# Mutating a nanobody against an Imm74 family immunity protein

Target, an Imm74 family immunity protein from Gammaproteobacteria: MKITGTNSYIILDDDGRKIKVEGEMVIGGFIADIKSIKNFEPPYKKEELTEETKREYIDKTIKKTVGTYMEIKFE

Starting nanobody, numbered sequentially along the chain: QVQLVESGGGLVQPGGSLRLSCAASGFTFSDYAMNWYRQVPGQGLEWVTSIPSDDFIFYADSVKGRFTVSRDNPKSTVSLQMNSLKPEDTGVYYCMAPLGKSLEPAHWGQGTQVTVSS

All structures and outcomes described here are computed predictions, not laboratory measurements.

## 1. P98A

The binder's P98, in CDR3, rests against target Y69. With alanine in its place, the mutant is predicted to bind better and becomes the parent sequence.

A98 still touches Y69, binder N35 now joins it, and binder K101 gains a salt bridge to target E71. Removing the rigid proline ring may let CDR3 settle closer to the target.

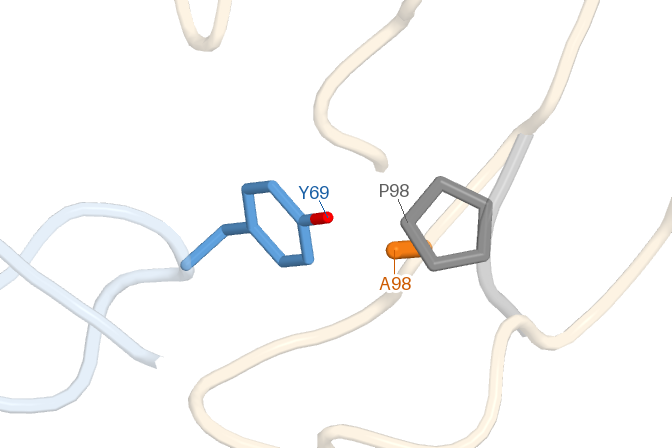
P98A beside target Y69, with the old side chain in gray, the new one in orange and the target in blue. Throughout, dashed lines are the polar contacts of just the one model drawn; a bond that most other predictions lack is treated as absent in the text.

## 2. I57G

In CDR2, the backbone of I57 hydrogen-bonds to that of target strand residues I3 and G5. Glycine here is computed to be highly unfavorable.

No reliable placement of the binder emerges. Although these bonds need no side chain, isoleucine favors an extended backbone, and flexible glycine probably undermines the strand pairing.

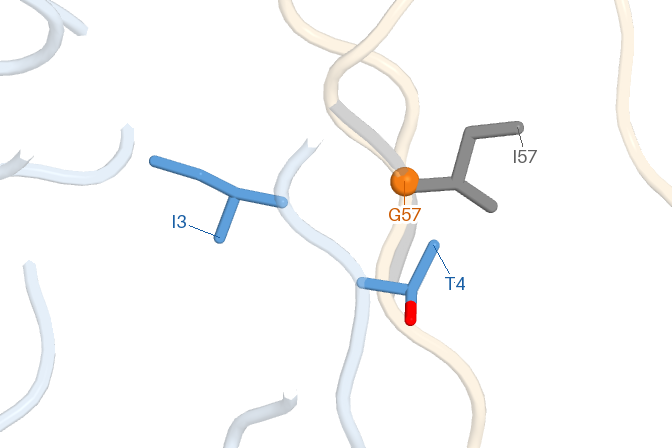
I57G with target I3 and T4.

## 3. F58Y and K101S

Binder F58 lies among target I3, G5, T6, I10, M25, F30 and M70, while binder K101 meets G67 and pairs with E71. Adding a hydroxyl to the ring and shortening the lysine to serine is predicted to diminish binding greatly.

Y58 loses I3, G5 and T6. S101 has no salt bridge and only grazes the target's G67–Y69 loop, and binder N35 leaves Y69. A hydroxyl in a greasy site, the missing charge, or both could be responsible.

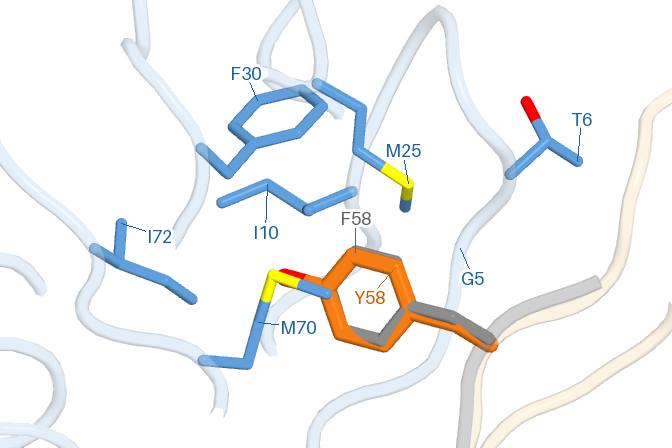
F58Y among target residues including I10, M25, F30 and M70.

## 4. D55F

The binder's D55 touches target K2, bonds to the backbone of I3 and forms a salt bridge with target K64. The phenylalanine mutant is a poorer predicted binder.

F55 retains the K2 contact and the backbone bond, but the salt bridge disappears and binder F58 loses target F30. A site flanked by lysines probably prefers a polar partner.

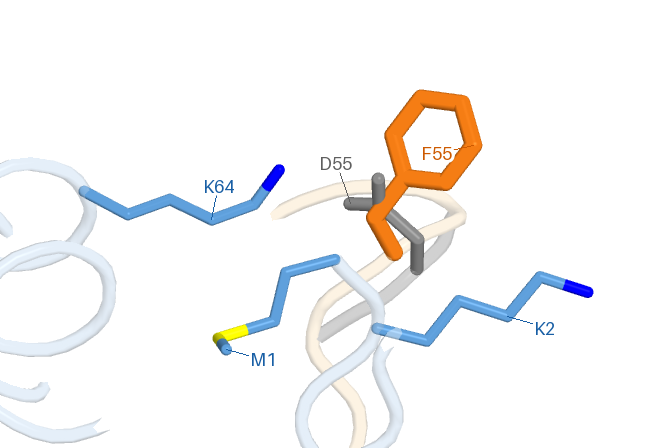
D55F near target M1, K2 and K64.

## 5. F58R and K101D

This mutant puts a positive charge at binder F58, which occupies the hydrophobic patch around target M25, and reverses the charge of binder K101, the partner of target E71. It is predicted to bind far worse.

The complex is too uncertain for its contacts to be read. Burying arginine and placing aspartate near a glutamate are both plausible penalties, but their effects cannot be separated.

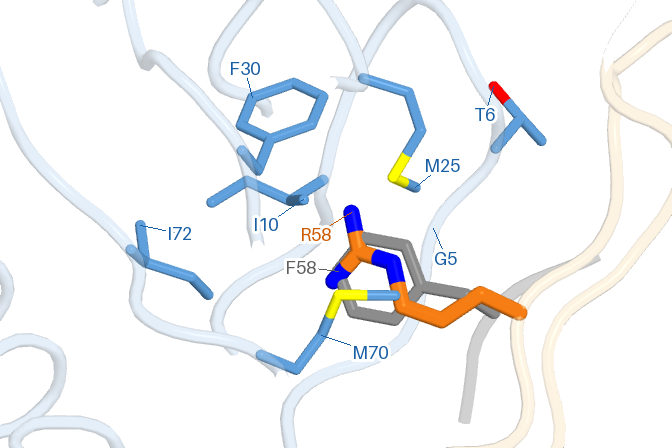
F58R with target residues including I10, M25, F30 and M70.

## 6. A98H

Binder A98 presents a methyl group to target Y69. Exchanging it for histidine is computed to be unfavorable.

H98 keeps that contact and binder P52 gains one with Y69, but binder N35 and F58 lose target Y69 and F30, respectively. The larger side chain seems to disturb the surrounding fit.

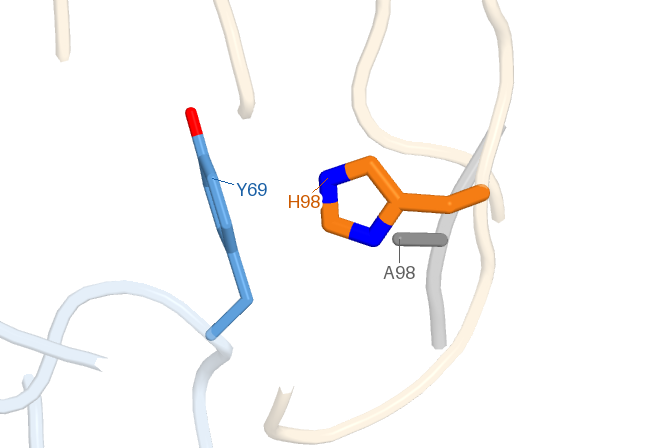
A98H next to target Y69.

## 7. A98W

Tryptophan now replaces the same binder alanine beside target Y69. The result is a much poorer predicted binder.

W98 reaches Y69, but binder N35 no longer does, and binder K101 sits less closely against target E71. Alanine, histidine and tryptophan fare progressively worse as size increases, suggesting that room here is limited.

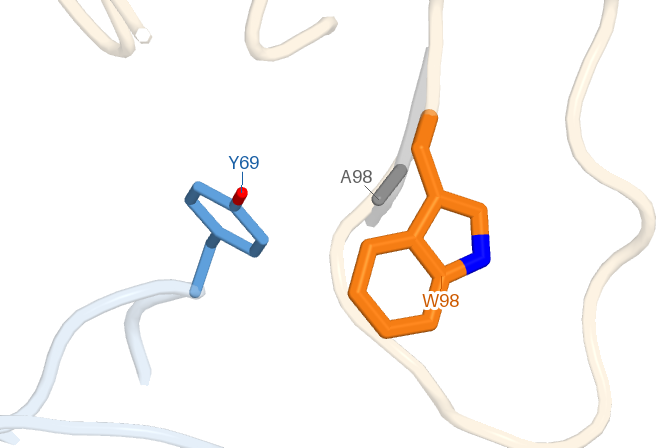
A98W alongside target Y69.

## 8. N35W

In the parent sequence, N35 of CDR1 also touches target Y69. Mutation to tryptophan is predicted to diminish binding sharply.

W35 finds no lasting partner on the target. Binder A98 loses Y69, and binder F58 loses target T6 and F30. The indole probably does not fit and shifts its neighbors.

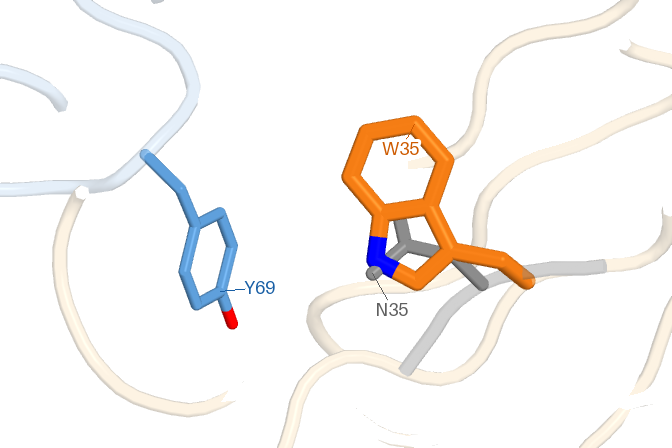
N35W and target Y69.

## 9. F56N

The ring of binder F56 lies against target I3, T65, M70 and I72. With asparagine there, the mutant is predicted to bind worse.

N56 only brushes target I3 and K64, while binder F58 trades target T6, I10 and F30 for T4. A small polar group likely covers this largely nonpolar surface poorly.

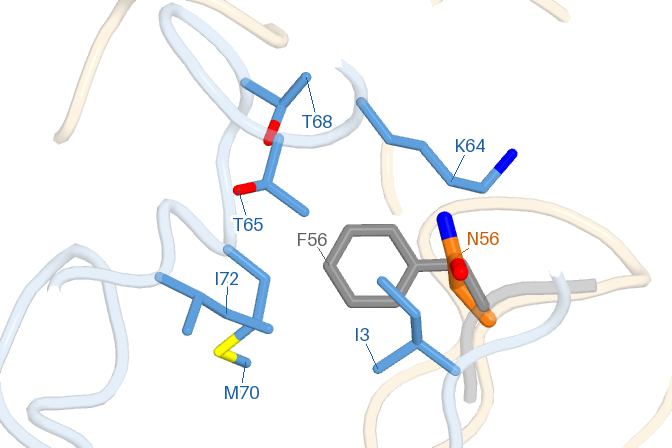
F56N with target residues including I3, T65, M70 and I72.

## 10. A33S and S50L

Binder A33, in CDR1, contacts target Y69, and binder S50, in CDR2, only just reaches Y69 and M70. Together, the mutations to serine and leucine are predicted to boost binding, and both enter the parent sequence.

S33 stays on Y69, and L50 makes fuller contact with Y69 and M70. Elsewhere, binder N35 loses Y69, binder F56 loses target I72, and binder D61 settles against target N7 while giving up a hydrogen bond to S8. Leucine may fill a hydrophobic gap, though neither mutation is tested alone.

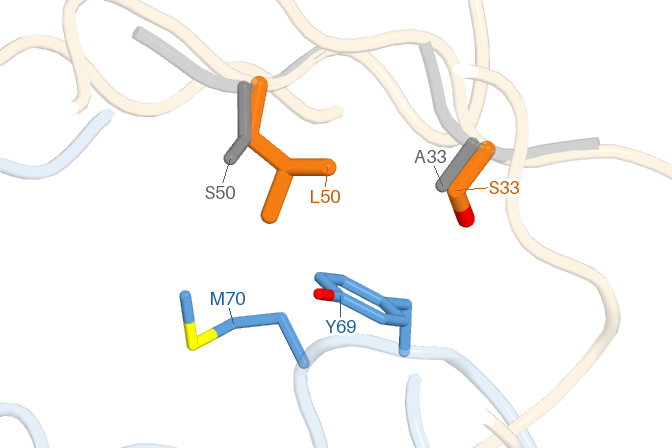
S50L and A33S beside target Y69 and M70.

## 11. P52V

P52, in the binder's CDR2, has no consistent contact with the target. Valine is computed to be favorable and is carried forward in the parent sequence.

V52 has no consistent contact either, so the contacts do not explain the gain. An effect on the shape of CDR2 is possible.

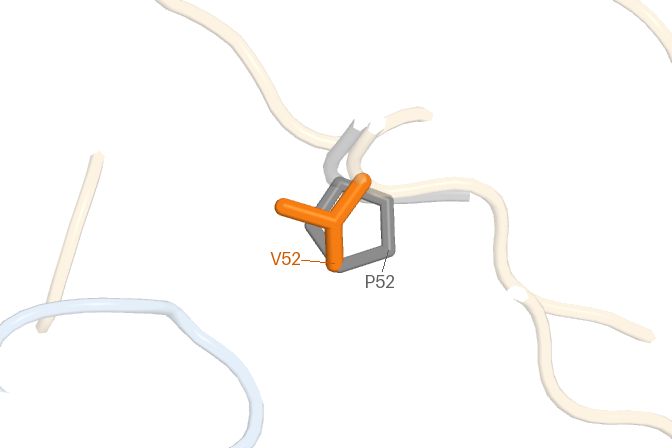
P52V, with no target residue near enough to be drawn.

## 12. D55M and F56W

Binder D55 pairs with target K64, and binder F56 now lies against target I3, K64, T65, T68 and M70. Substituting methionine and tryptophan gives a far poorer predicted binder.

M55 keeps the backbone bond but lacks the salt bridge, W56 touches the same residues as F56, and binder K101 fits less snugly against target E71. Lost charge and added bulk may both contribute.

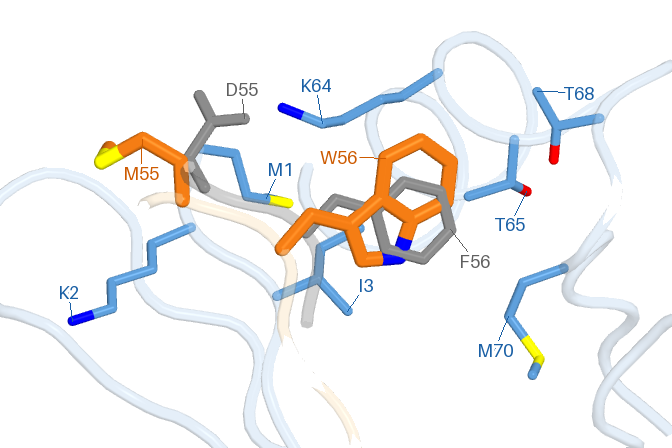
F56W and D55M with target residues including K2, I3, K64 and T65.

## 13. F56W and I57V

Tryptophan again replaces binder F56, between target I3 and T65, while valine replaces binder I57, which pairs with the target strand. This combination is computed to be strongly unfavorable.

W56 keeps the old ring's partners, and V57 keeps the backbone bonds and adds target T4. Binder D61 moves against target T6, while binder K101 again loosens against E71. These contacts hardly explain so large a drop. Tryptophan is a suspect because it also appears in the previous mutant, but it is never isolated.

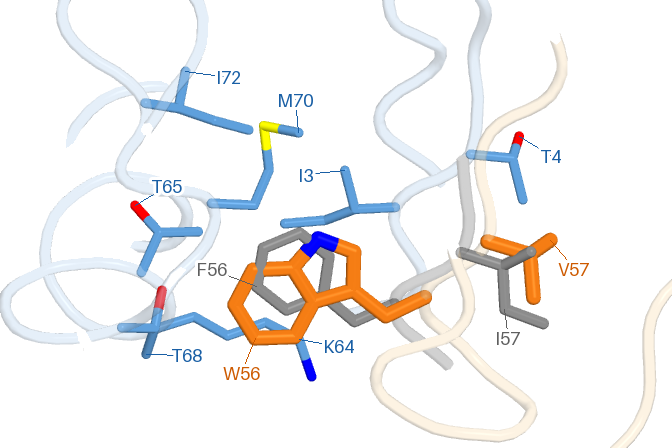
F56W and I57V near target residues including I3, T4, T65 and M70.

## 14. L50Y and K101R

Binder L50 covers target Y69 and M70, and binder K101 engages target G67 and E71. Enlarging them to tyrosine and arginine is predicted to diminish binding.

Both keep their partners, and R101 retains the salt bridge and adds a backbone hydrogen bond to G67. However, binder S33 loses Y69. Tyrosine may crowd that site, though a cost from arginine cannot be excluded.

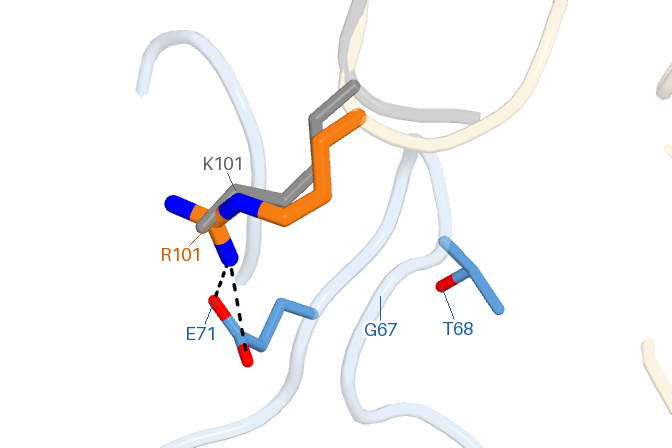
K101R with target G67, T68 and E71.

## 15. D55S

Serine removes the charge through which binder D55 pairs with target K64. Predicted binding is about the same, and the parent sequence keeps D55.

S55 hydrogen-bonds to that lysine and maintains the K2 and I3 contacts, while binder K101 loses target G67. Compared with D55F, this suggests that a neutral hydrogen bond can stand in for the salt bridge.

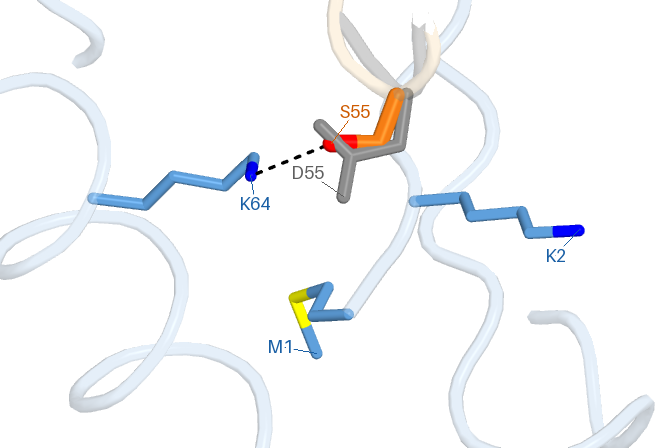
D55S beside target M1, K2 and K64.

## 16. F56N and K101P

Asparagine replaces binder F56, which spans target I3, K64, T65, T68 and M70, and proline replaces binder K101 opposite target G67 and E71. The mutant is predicted to bind much worse.

N56 merely skims I3, K64 and T65, and P101 retains only G67. Binder V52 gains target T68, and binder F58 loses T6. F56N was unfavorable alone in an earlier parent sequence, and losing the salt bridge or stiffening CDR3 may add to its cost.

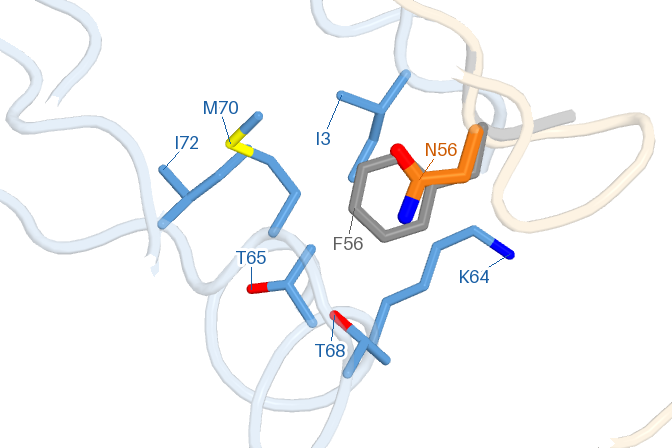
F56N among target residues including I3, K64, T65 and T68.

## 17. F56L

Binder F56, on that same surface around target I3 and M70, now becomes leucine. The mutation is computed to be roughly neutral, and the parent sequence is unchanged.

L56 contacts only target I3 and T65. Since similarly sized asparagine fares worse, hydrophobic character appears to matter more than an aromatic ring.

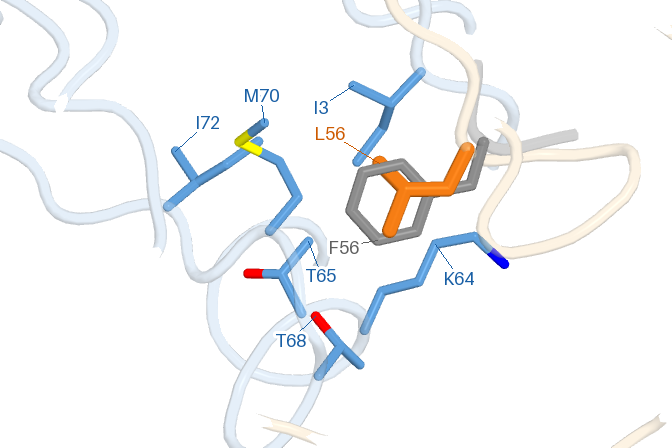
F56L with target residues including I3, T65 and M70.

## 18. S33L

The binder's small S33 sits against target Y69. Leucine at this position makes a far poorer predicted binder.

L33 still touches Y69 and binder L103 joins it, but binder L50 and A98 both lose that tyrosine, and binder F56 loses target T68. The extra bulk probably wedges the surfaces apart.

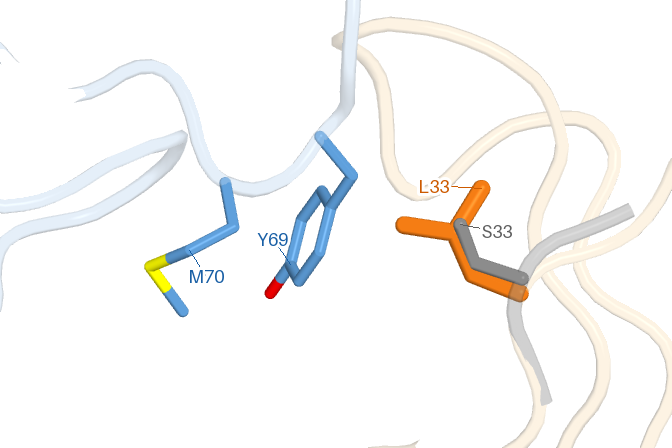
S33L near target Y69 and M70.

## 19. Y59D

Binder Y59 forms a backbone hydrogen bond with target G5. The aspartate mutant is predicted to bind about as well as the parent sequence and is not carried forward.

D59 makes the same bond. The side chain likely matters little because the main chain supplies the contact.

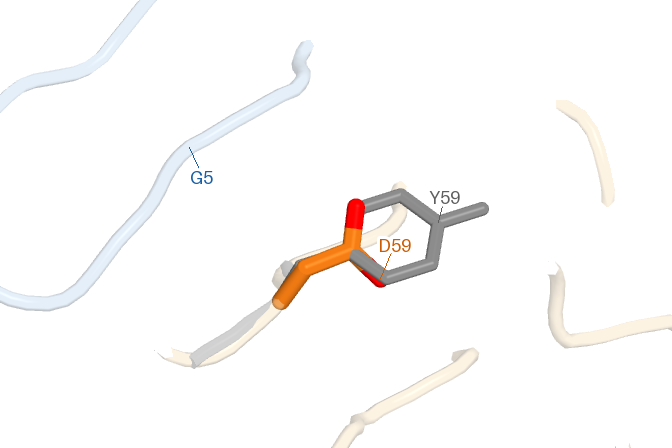
Y59D next to target G5.

## What the target wants from a binder

The best design combines A33S, S50L, P52V and P98A, and is predicted to bind far better than the starting nanobody, with a confidently modelled interface.

Final sequence: QVQLVESGGGLVQPGGSLRLSCAASGFTFSDYSMNWYRQVPGQGLEWVTLIVSDDFIFYADSVKGRFTVSRDNPKSTVSLQMNSLKPEDTGVYYCMAALGKSLEPAHWGQGTQVTVSS

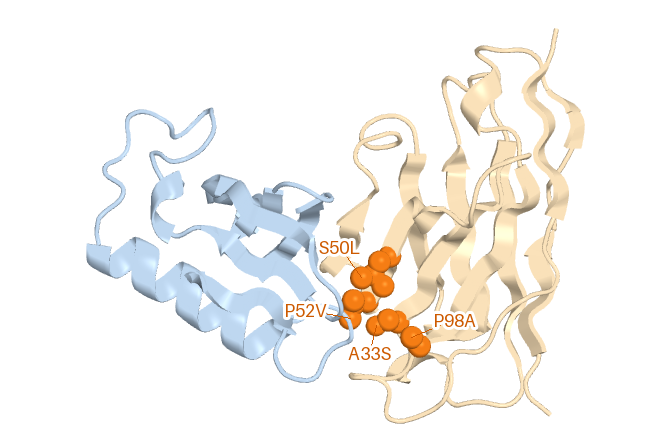
The whole final complex, with the target in pale blue, the binder in pale orange and the side chains that differ from the start as orange spheres.

The predictions favor a CDR2 that pairs with the target strand at I3 and G5 through the backbones of binder positions 55, 57 and 59. Position 55 suits aspartate or serine facing target K64, position 57 suits isoleucine, and position 59 accepts tyrosine or aspartate.

Beside this strand, they favor hydrophobic binder side chains: F58 in the patch of target I10, M25, F30 and M70, and phenylalanine or leucine at 56. Around target Y69, the preferred binder has small residues at 33 and 98 together with leucine at 50. Valine is preferred to proline at 52. Binder K101 opposite target E71 seems worth keeping, although it is never mutated alone.

The predictions argue against bulk at binder positions 33, 35 and 98, glycine at 57, phenylalanine at 55 and asparagine at 56. On the weaker evidence of double mutants, they also discourage tryptophan at 56, tyrosine at 50 and polar or charged groups at 58.